Interviewer: The target is (4S)-4-hydroxy-5-phosphonooxypentane-2,3-dione isomerase from Actinomycetes, possibly just one domain of it.
Target sequence: MYTLFVMLDVHADRVDEFLDAITVNATASLRDEPGCLAFDVHRDAENPTRFYLYEIYADEDAFRVAHRGAPHYARWQDAAKRCVVDGSHRNTFAHPVHLGGTAATG
Starting binder, a 79-residue minibinder: SRAERGRRELREAARAGDVERLVRLLAPFLPPEYAERFAERLIAKAREDEDEQVRFAVKGMRIAAKTPEQRRQLRRFSD

Predicted structure:
């Protein structure tokens, strides 16, 4: 499994456009990519224009090839050019070492 | 065939909305939490197109299958 953590800063006057676009990208990723296992969008608890994405793929090529090659990814890139503060995008890649049980989220 | 029976099991479990049965079928390939999330997505997809749901499930299993044992288990669903 291949994990991606994303941090983004969003222009204050484009937050609604960003939320619409990232929701479409997340929904299409989960609907159309069998290798996309999770795609969660979080807003910073104190900074209303900072967001975090938590994405899990079955392997690296499910991200690098299938996700990045999808038409919904290209549409997301176009929206990100308008909404995301230039130079703020940060990707952190990881592999799971331990995944907690699901019963606690019940 | 064995693969046809396995694909029928995927179809029937998703049609029934049977999350636990789908999780058991996915368990060789995915950790429990992600197997449960994937199972719910398969149920939703089956409401629109059962053939696409089965293809989607088998593709996900194939991508996740990394060990020789997992590839052997994949033959239950794919020739």
């Amino acid at each position: 499994m291949y994990t991606l953590f994303v941090m983004l800063d969003v222009h204050a006057d484009r937050v609604d456009e960003f939320l619409d676009a990232i929701t479409v990208n997340a929904t299409a990723s989960l609907r159309d990519e069998p290798g996309c296992l999770a795609f969660d969008v979080h807003r910073d608890a104190e900074n209303p224009t900072r967001f975090y994405l938590y994405e899990i793929y079955a392997d690296e090529d499910a991200f690098r090839v299938a996700h990045r090659g999808a038409p919904h990814y290209a549409r997301w890139q176009d929206a990100a050019k308008r909404c995301v503060v230039d130079g703020s995008h940060r990707n952190t890649f990881a592999h799971p070492v331990h995944l907690g049980g699901t019963a606690a989220t019940g | 065939s064995r693969a046809e029976r396995g694909r029928r099991e995927l179809r029937e479990a998703a049609r029934a909305g049977d999350v636990e049965r789908l999780v058991r079928l996915l368990a060789p390939f995915l950790p429990p939490e992600y197997a449960e999330r994937f199972a719910e997505r398969l149920i939703a997809k089956a409401r629109e197109d059962e053939d696409e749901q089965v293809r989607f499930a088998v593709k996900g299993m194939r991508i996740a299958a990394k060990t020789p044992e997992q590839r052997r288990q994949l033959r239950r669903f794919s020739d």
Where do the structures and the verdicts come from?

Designer: Both are computed. Every call of stronger or weaker rests on a modelled interface score, not on a laboratory measurement.

Interviewer: The first candidate carries Arg41Leu. What does this mutation do to binding?

Designer: Arg41 sits on the binder's third helix. Its side chain hydrogen-bonds to the backbone of target Leu30, Glu33 and Cys36, and it lies against target Leu30. The mutation is predicted to weaken binding, so the starting design remains the parent sequence. The model gives no trustworthy picture of Leu41 in place. Leucine cannot form hydrogen bonds through its side chain, which probably explains the loss.

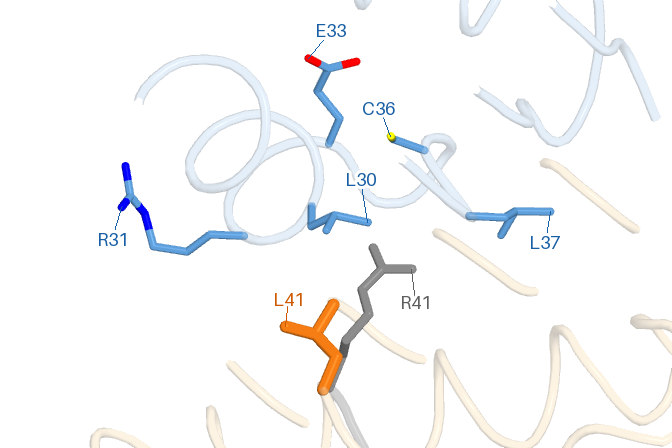
Arg41Leu on the binder, with the old side chain in gray, the new one in orange, and target residues Leu30, Arg31, Glu33, Cys36 and Leu37 in blue. Dashes in these pictures mark polar contacts in a single prediction; the text counts only contacts that most of the models share.

Interviewer: Next comes Pro31Met/Arg41Tyr. Would this variant outcompete the parent sequence for the target?

Designer: Pro31, in the loop before helix 3, rests on target Met1 and Leu99. Arg41 has the contacts just described. Plausibly it would lose, and by a wide margin in the prediction. The parent stays. Neither new side chain can be placed with confidence. Tyrosine is polar but lacks arginine's charge and reach, which may matter, though the pair can't be separated.

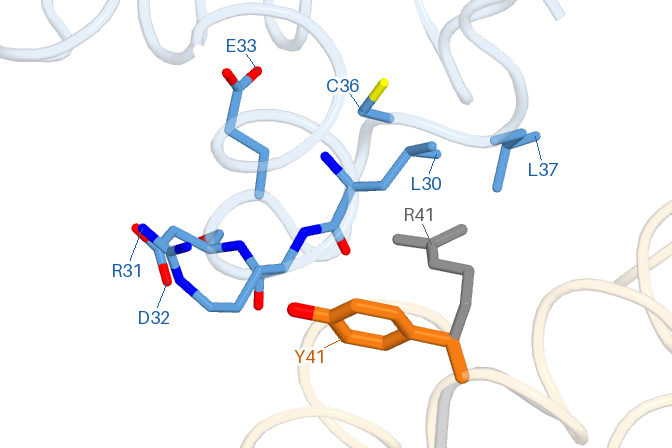
Arg41Tyr laid onto the earlier design's pose, near target Leu30, Arg31, Asp32, Glu33, Cys36 and Leu37.

Interviewer: Could you tell me whether Glu33Trp/Phe56Leu tends to improve or spoil binding?

Designer: Glu33, on helix 3, packs on target Thr102. Phe56, on helix 4, covers target Arg31, Asp32, Glu33 and Pro34. The predictions say the pair spoils binding badly, and the parent sequence is unchanged. No reliable complex emerges, so there are no new contacts to read. Leucine has no aromatic ring and offers less surface than phenylalanine, a possible part of the problem, but Trp33 could be just as much to blame.

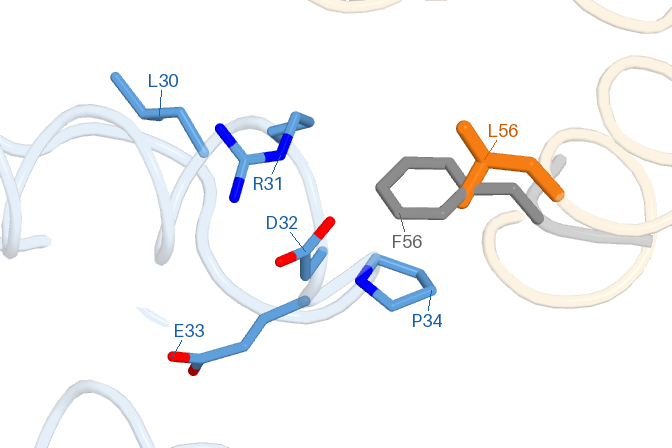
Phe56Leu on binder helix 4, beside target Leu30, Arg31, Asp32, Glu33 and Pro34.

Interviewer: Glu33 changes again in Glu33Gln/Gln53Met/Ser78Asp. Pick the right word for its binding: stronger or weaker?

Designer: Glu33 still packs on target Thr102. Gln53, on helix 4, and Ser78, near the chain's end, have no steady contact with the target. The word is stronger, as predicted, and this candidate becomes the parent sequence. Gln33 now hydrogen-bonds to the backbone of target Gly100 and packs on Gly101, while the binder's Tyr34 gains a hydrogen bond with target Tyr54. Met53 and Asp78 touch nothing steadily. A neutral amide may suit this spot better than a negative charge, but the three mutations were never tested apart.

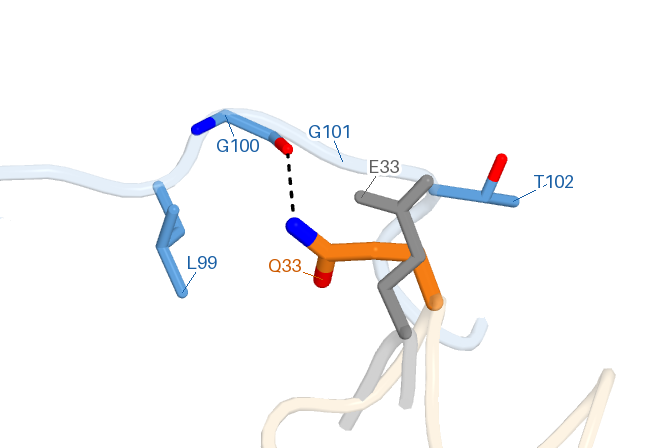
Glu33Gln on binder helix 3, near target Leu99, Gly100, Gly101 and Thr102.

Interviewer: On that new parent, what does Pro32Gly/Ile63Phe do to binding?

Designer: Pro32, at the start of helix 3, only grazes target Thr102. Ile63, on helix 4, packs on target Pro34 and Ala58. Together the mutations are predicted to weaken binding, so they are dropped. Gly32 has no steady contact. Phe63 reaches target Pro34, Gly35 and Ala62 but gives up Ala58, and the binder's Tyr34 no longer packs on target Ala38. The bulkier ring may fit less neatly, though glycine's added flexibility could also be the cause.

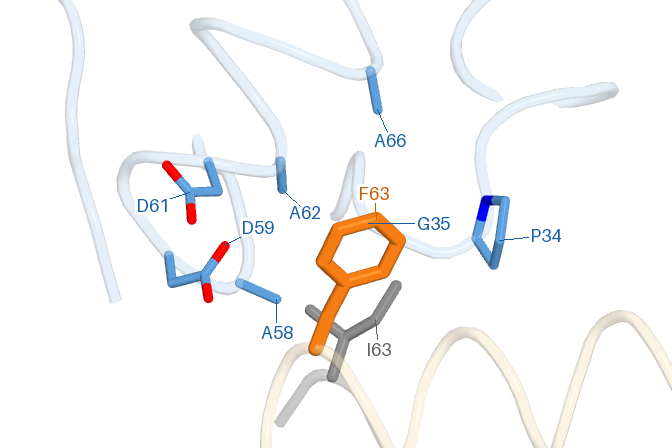
Ile63Phe on binder helix 4, near target Pro34, Gly35, Ala58, Asp59, Asp61, Ala62 and Ala66.

Interviewer: Now a single mutation, Lys66Arg. Would it outcompete the parent sequence?

Designer: Lys66, in the loop after helix 4, forms a salt bridge with target Asp59 and packs against it. Plausibly the variant would lose; the predicted binding is weaker, and lysine stays. Arg66 makes only fleeting contact with target Met1 and Asp59. Both side chains are positive, so charge alone doesn't seem to be enough here. Arginine's larger, differently shaped end may not settle as well beside the aspartate.

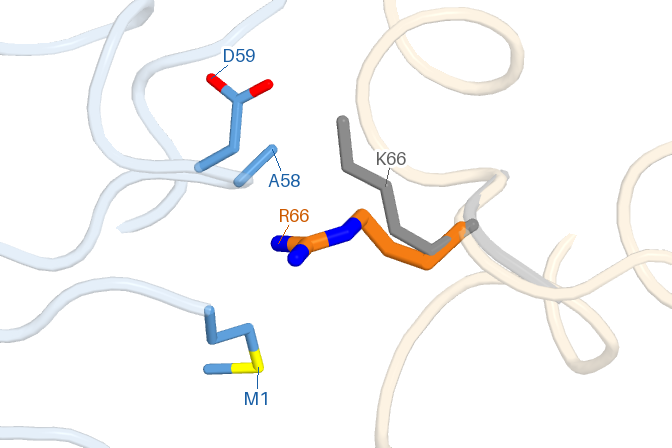
Lys66Arg in the binder's loop, near target Met1, Ala58 and Asp59.

Interviewer: Does Pro31Lys, on its own, tend to improve or spoil binding?

Designer: Pro31 still rests on target Met1 and Leu99. The mutation tends to spoil binding, and severely, according to the prediction. The parent sequence stands. The model can't settle on a dependable arrangement for Lys31. A likely reason is that a charged side chain is poorly matched to two greasy neighbours.

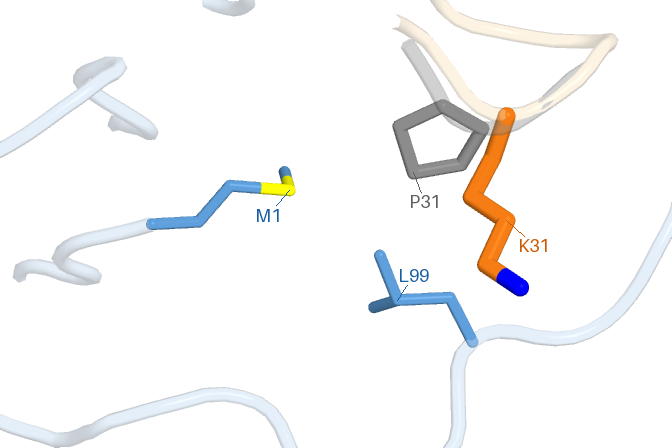
Pro31Lys in the binder's loop, facing target Met1 and Leu99.

Interviewer: Ile63Phe returns, this time in Phe38Gly/Ile63Phe. Stronger or weaker?

Designer: Phe38, on helix 3, packs on target Pro34, as does Ile63, which also covers Ala58. Weaker, and by a large predicted margin, so the parent is kept. Gly38 has no steady contact. Phe63 packs on target Gly35, Ala58 and Ala62. Elsewhere, the binder's Tyr34 loses its hydrogen bond with target Tyr54, and Arg41 no longer packs on target Leu30. Removing the whole side chain at 38 may leave a gap, but Phe63 could share the blame.

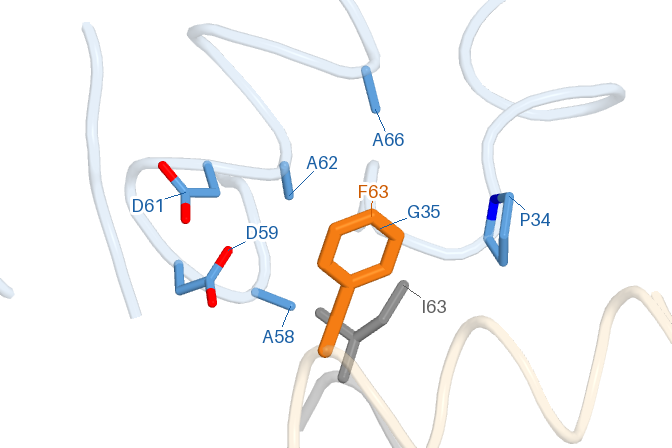
Ile63Phe on binder helix 4, near target Pro34, Gly35, Ala58, Asp59, Asp61, Ala62 and Ala66.

Interviewer: What does Pro31Met/Arg41Ala do to binding?

Designer: Pro31 packs on target Met1 and Leu99, and Arg41 packs on target Leu30. The pair is expected to weaken binding drastically, and the parent sequence is retained. Neither replacement gets a believable position. Alanine is small and uncharged, so it can't replace what arginine's long side chain offers. Met31 is greasy, yet it hasn't helped in either pairing; its own effect remains unknown.

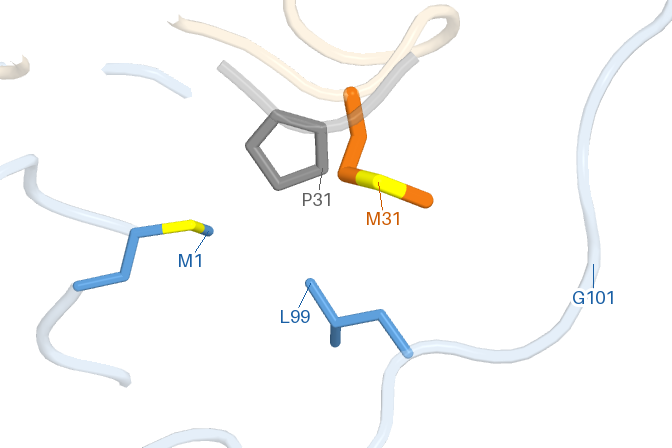
Pro31Met in the binder's loop, near target Met1, Leu99 and Gly101.

Interviewer: A triple mutation follows: Tyr34Arg/Phe38Tyr/Ile63Gly. Would it beat the parent sequence?

Designer: Tyr34 packs on target Met1, Ala38, Ile56 and Leu99 and hydrogen-bonds with Tyr54. Phe38 packs on target Pro34, and Ile63 on Pro34 and Ala58. Plausibly not: the candidate is predicted to lose heavily, and all three mutations are discarded. The modelled complex is too uncertain to interpret. Putting a charge among mostly greasy target residues at 34 is a likely burden, as is losing Ile63's side chain, but their shares can't be divided.

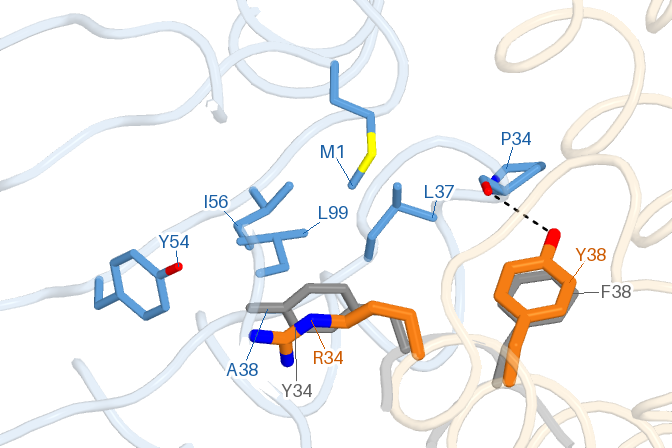
Tyr34Arg and Phe38Tyr on binder helix 3, near target Met1, Pro34, Leu37, Ala38, Tyr54, Ile56 and Leu99.

Interviewer: Does Tyr34Phe/Gly60Thr tend to improve or spoil binding?

Designer: Tyr34 has the contacts just listed, including the hydrogen bond with target Tyr54. Gly60, on helix 4, barely meets target Pro34. The pair tends to improve binding in the predictions, and it becomes the new parent sequence. Phe34 keeps target Met1, Ala38 and Ile56 but loses the hydrogen bond and the packing on Leu99. Thr60 hydrogen-bonds to the backbone of target Pro34 and packs on it, while the binder's Phe38 lets go of that proline. Thr60's added contacts may outweigh the losses, though neither mutation was tried alone.

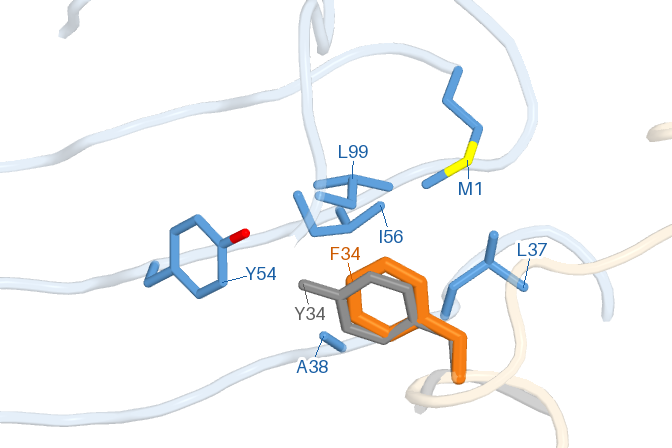
Tyr34Phe on binder helix 3, near target Met1, Leu37, Ala38, Tyr54, Ile56 and Leu99.

Interviewer: With that as the parent, is Leu30Ile/Arg37Tyr stronger or weaker?

Designer: The binder's Leu30, in the loop, packs on target Leu37. Arg37, on helix 3, forms a salt bridge with target Asp40. Weaker is the predicted answer, and the parent holds. Ile30 has no steady contact, and Tyr37 packs on target Leu30 instead. The binder's Ile63 gains target Asp59, but Arg41 loses its hydrogen bond to the backbone of Cys36. Tyrosine can't supply the positive charge that pairs with Asp40, a probable contributor alongside the change at 30.

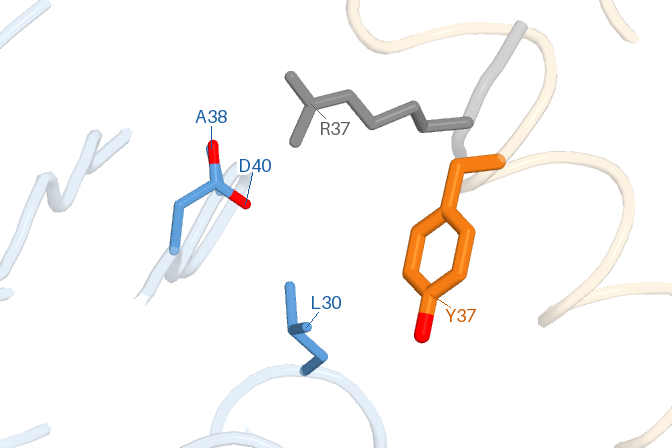
Arg37Tyr on binder helix 3, near target Leu30, Ala38 and Asp40.

Interviewer: Arg37Tyr appears again in Pro31Val/Arg37Tyr. What does this do to binding?

Designer: Pro31 packs on target Met1 and Leu99, while Arg37 pairs with target Asp40. Binding is predicted to weaken greatly, so neither mutation is carried forward. The model offers no firm placement for Val31 or Tyr37. Losing the positive charge may again hurt. Valine is greasy like proline but lacks its rigid ring, so that change may matter too.

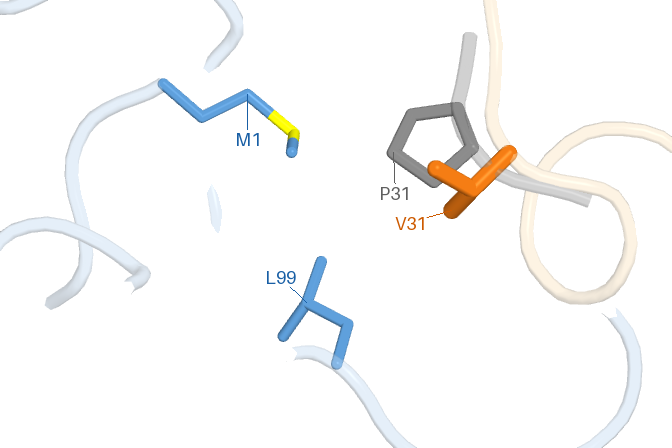
Pro31Val in the binder's loop, near target Met1 and Leu99.

Interviewer: Would Ala3Arg/Ile63Tyr outcompete the parent sequence?

Designer: Ala3, on helix 1, has no steady contact with the target. Ile63 packs on target Pro34 and Ala58. Plausibly it would lose, with weaker predicted binding, and the parent remains. Arg3 also touches nothing steadily. Tyr63 packs on target Gly35, Ala58 and Ala62 but loses Pro34. A large, partly polar ring may suit this greasy patch less well than compact isoleucine, although Arg3 hasn't been ruled out.

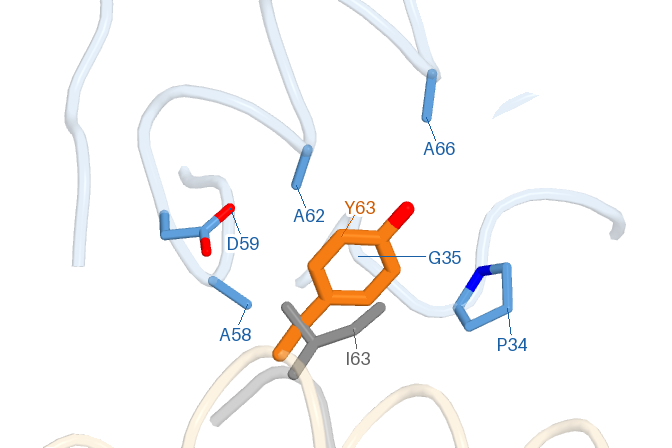
Ile63Tyr on binder helix 4, near target Pro34, Gly35, Ala58, Asp59, Ala62 and Ala66.

Interviewer: And Phe56Tyr/Lys66Arg: does it improve or spoil binding?

Designer: Phe56 covers target Arg31, Asp32, Glu33 and Pro34, and Lys66 holds its salt bridge with target Asp59. The prediction is that the pair spoils binding severely. The parent sequence is unchanged. Tyr56 gains hydrogen bonds to the backbone of target Leu30 and Glu33 but packs only on Glu33 and Pro34. Arg66 just brushes Asp59. The lost salt bridge is a plausible factor, since Lys66Arg alone also looks harmful on an earlier parent. Tyr56's share is unclear.

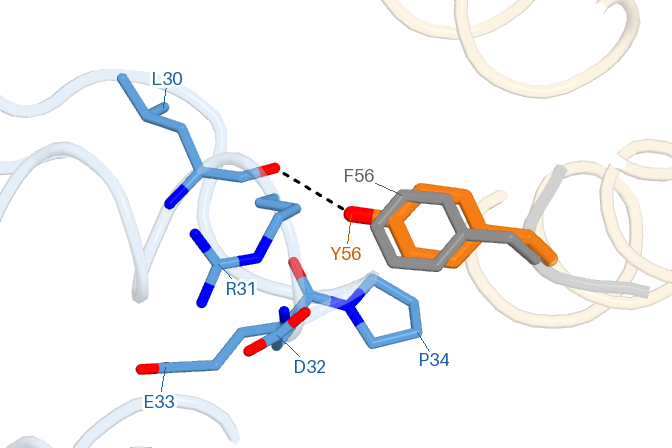
Phe56Tyr on binder helix 4, near target Leu30, Arg31, Asp32, Glu33 and Pro34.

Interviewer: Pick a word for Phe34Ala/Arg41Asn/Phe56Met: stronger or weaker?

Designer: Phe34 packs on target Met1, Ala38 and Ile56. Arg41 hydrogen-bonds to the backbone of target Leu30 and Cys36 and packs on Leu30. Phe56 covers target residues 31 to 34. Weaker, by a large margin as modelled, and the parent stays. There is no dependable pose to examine. All three replacements are smaller than the originals, so lost contact surface is a reasonable suspect, without singling one out.

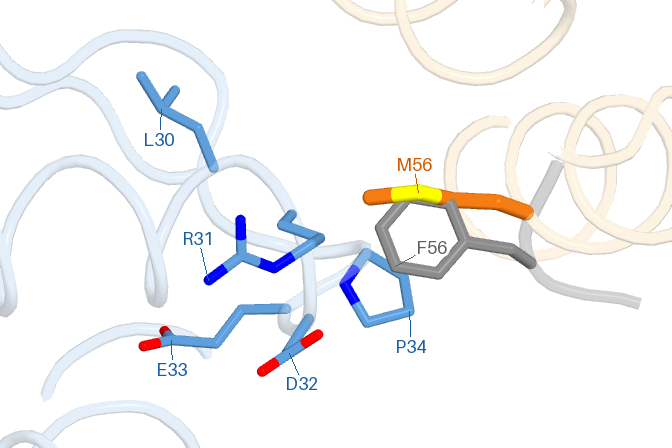
Phe56Met on binder helix 4, near target Leu30, Arg31, Asp32, Glu33 and Pro34.

Interviewer: Phe38Met comes alone. What does it do to binding?

Designer: In this parent, Phe38 has no steady contact with the target. The mutation is predicted to strengthen binding, and Met38 joins the parent sequence. It lightly touches target Pro34, Cys36 and Leu37, and the neighbouring Phe34 now packs on target Leu37 as well. Methionine's flexible, greasy side chain may adapt better here than a stiff ring. With nothing else changed, the gain belongs to this mutation.

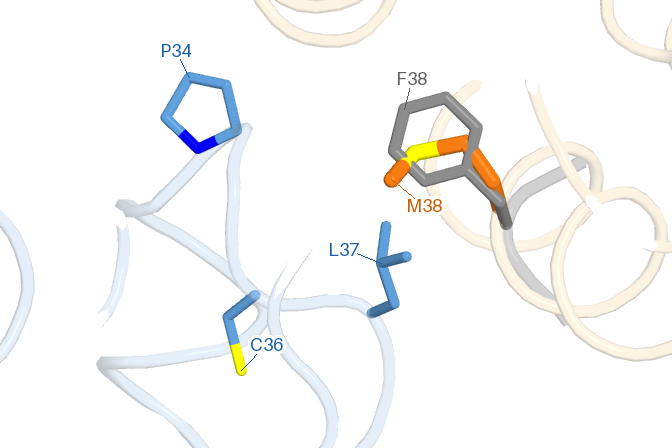
Phe38Met on binder helix 3, near target Pro34, Cys36 and Leu37.

Interviewer: On top of Met38, would Phe34Gln/Phe56Leu outcompete the parent?

Designer: Phe34 now packs on target Met1, Leu37, Ala38, Ile56 and Leu99, and Phe56 on Arg31, Asp32, Glu33 and Pro34. Plausibly it would lose, and the predicted drop is large. Both phenylalanines stay. The new side chains have no confident placement. Glutamine brings a polar group to a mostly greasy pocket, a likely handicap, while Leu56 again arrives with a partner and can't be judged alone.

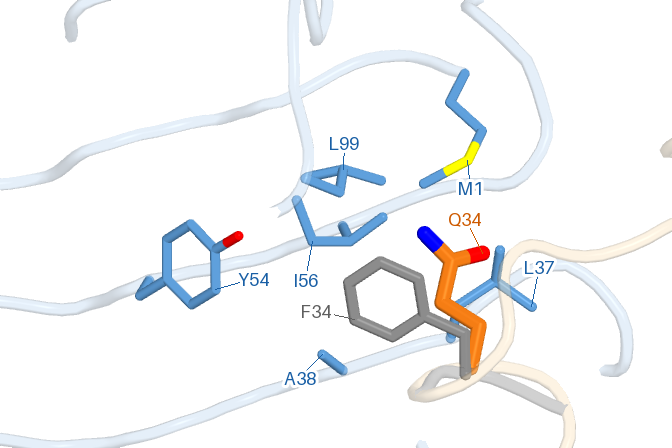
Phe34Gln laid onto the earlier design's pose, near target Met1, Leu37, Ala38, Tyr54, Ile56 and Leu99.

Interviewer: And does Leu30Val/Phe34Trp improve or spoil binding?

Designer: The binder's Leu30 packs on target Leu37, and Phe34 has the five contacts just named. The pair tends to spoil binding in the predictions, so the parent survives. Val30 has no steady contact. Trp34 packs on target Met1, Ala38, Tyr54, Ile56 and Leu99 but loses Leu37, and Arg41 loses its hydrogen bond to the backbone of Cys36. Valine's shorter side chain may fall short of Leu37; tryptophan's bulk may also play a part.

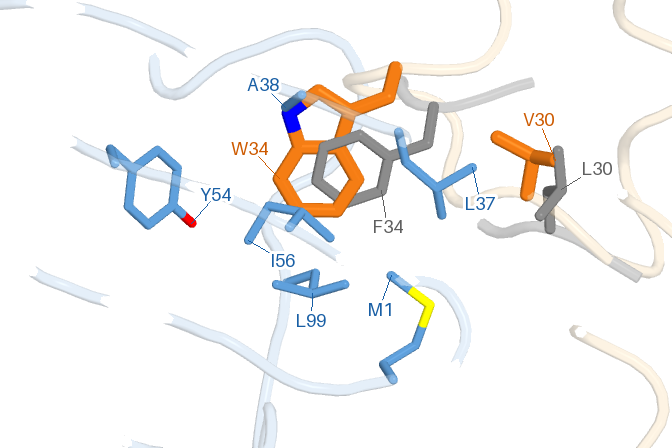
Phe34Trp and Leu30Val on the binder, near target Met1, Leu37, Ala38, Tyr54, Ile56 and Leu99.

Interviewer: So which sequence ends up best?

Designer: The parent carrying Phe38Met. Relative to the start it has Glu33Gln, Tyr34Phe, Phe38Met, Gln53Met, Gly60Thr and Ser78Asp, and its predicted binding is far stronger.
Final binder sequence: SRAERGRRELREAARAGDVERLVRLLAPFLPPQFAERMAERLIAKAREDEDEMVRFAVKTMRIAAKTPEQRRQLRRFDD

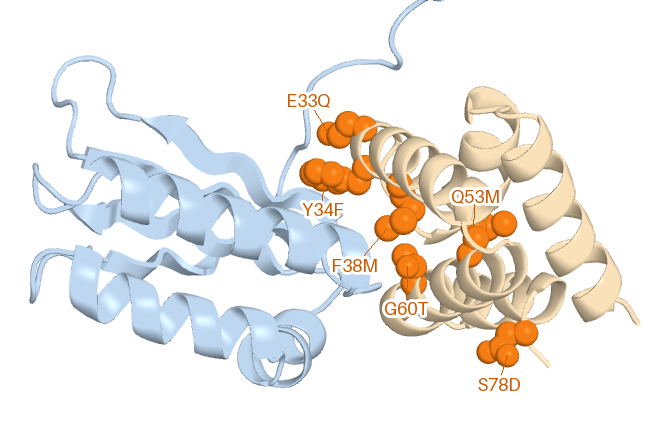
The whole final complex, with the target in pale blue, the binder in pale orange, and the side chains that differ from the start as orange spheres.

Interviewer: What does this target want from a binder?

Designer: The predictions favor a greasy centre held in place by polar and charged contacts. At binder position 34, an aromatic side chain of moderate size serves best: phenylalanine and tyrosine both appear in successful parents, while arginine, alanine, glutamine and tryptophan appear only in losing combinations. Position 38 favors methionine over phenylalanine.

Keep Pro31 against target Met1 and Leu99; lysine there looks very harmful by itself, and methionine and valine fail in company. Keep Leu30 for target Leu37, Phe56 for target residues 31 to 34, and compact Ile63 for Pro34 and Ala58. Their replacements all lose, but always alongside other mutations, so that advice is less certain.

For the polar contacts, Arg41 should stay to reach the target's backbone, since leucine alone weakens the prediction. Lys66 should stay beside Asp59, where even arginine does worse. Arg37 probably matters for its salt bridge with Asp40, though tyrosine was only tried with partners. Gln33 and Thr60 arrived in winning combinations; Thr60 keeps its contact with Pro34 in the final model, whereas Gln33's contact is not among the steady ones there.

What to avoid, then, is charge facing Met1 and Leu99, and trading away Arg41 or Lys66. More contacts on paper don't guarantee a better prediction, either: Tyr56 gained hydrogen bonds in a candidate that still lost badly.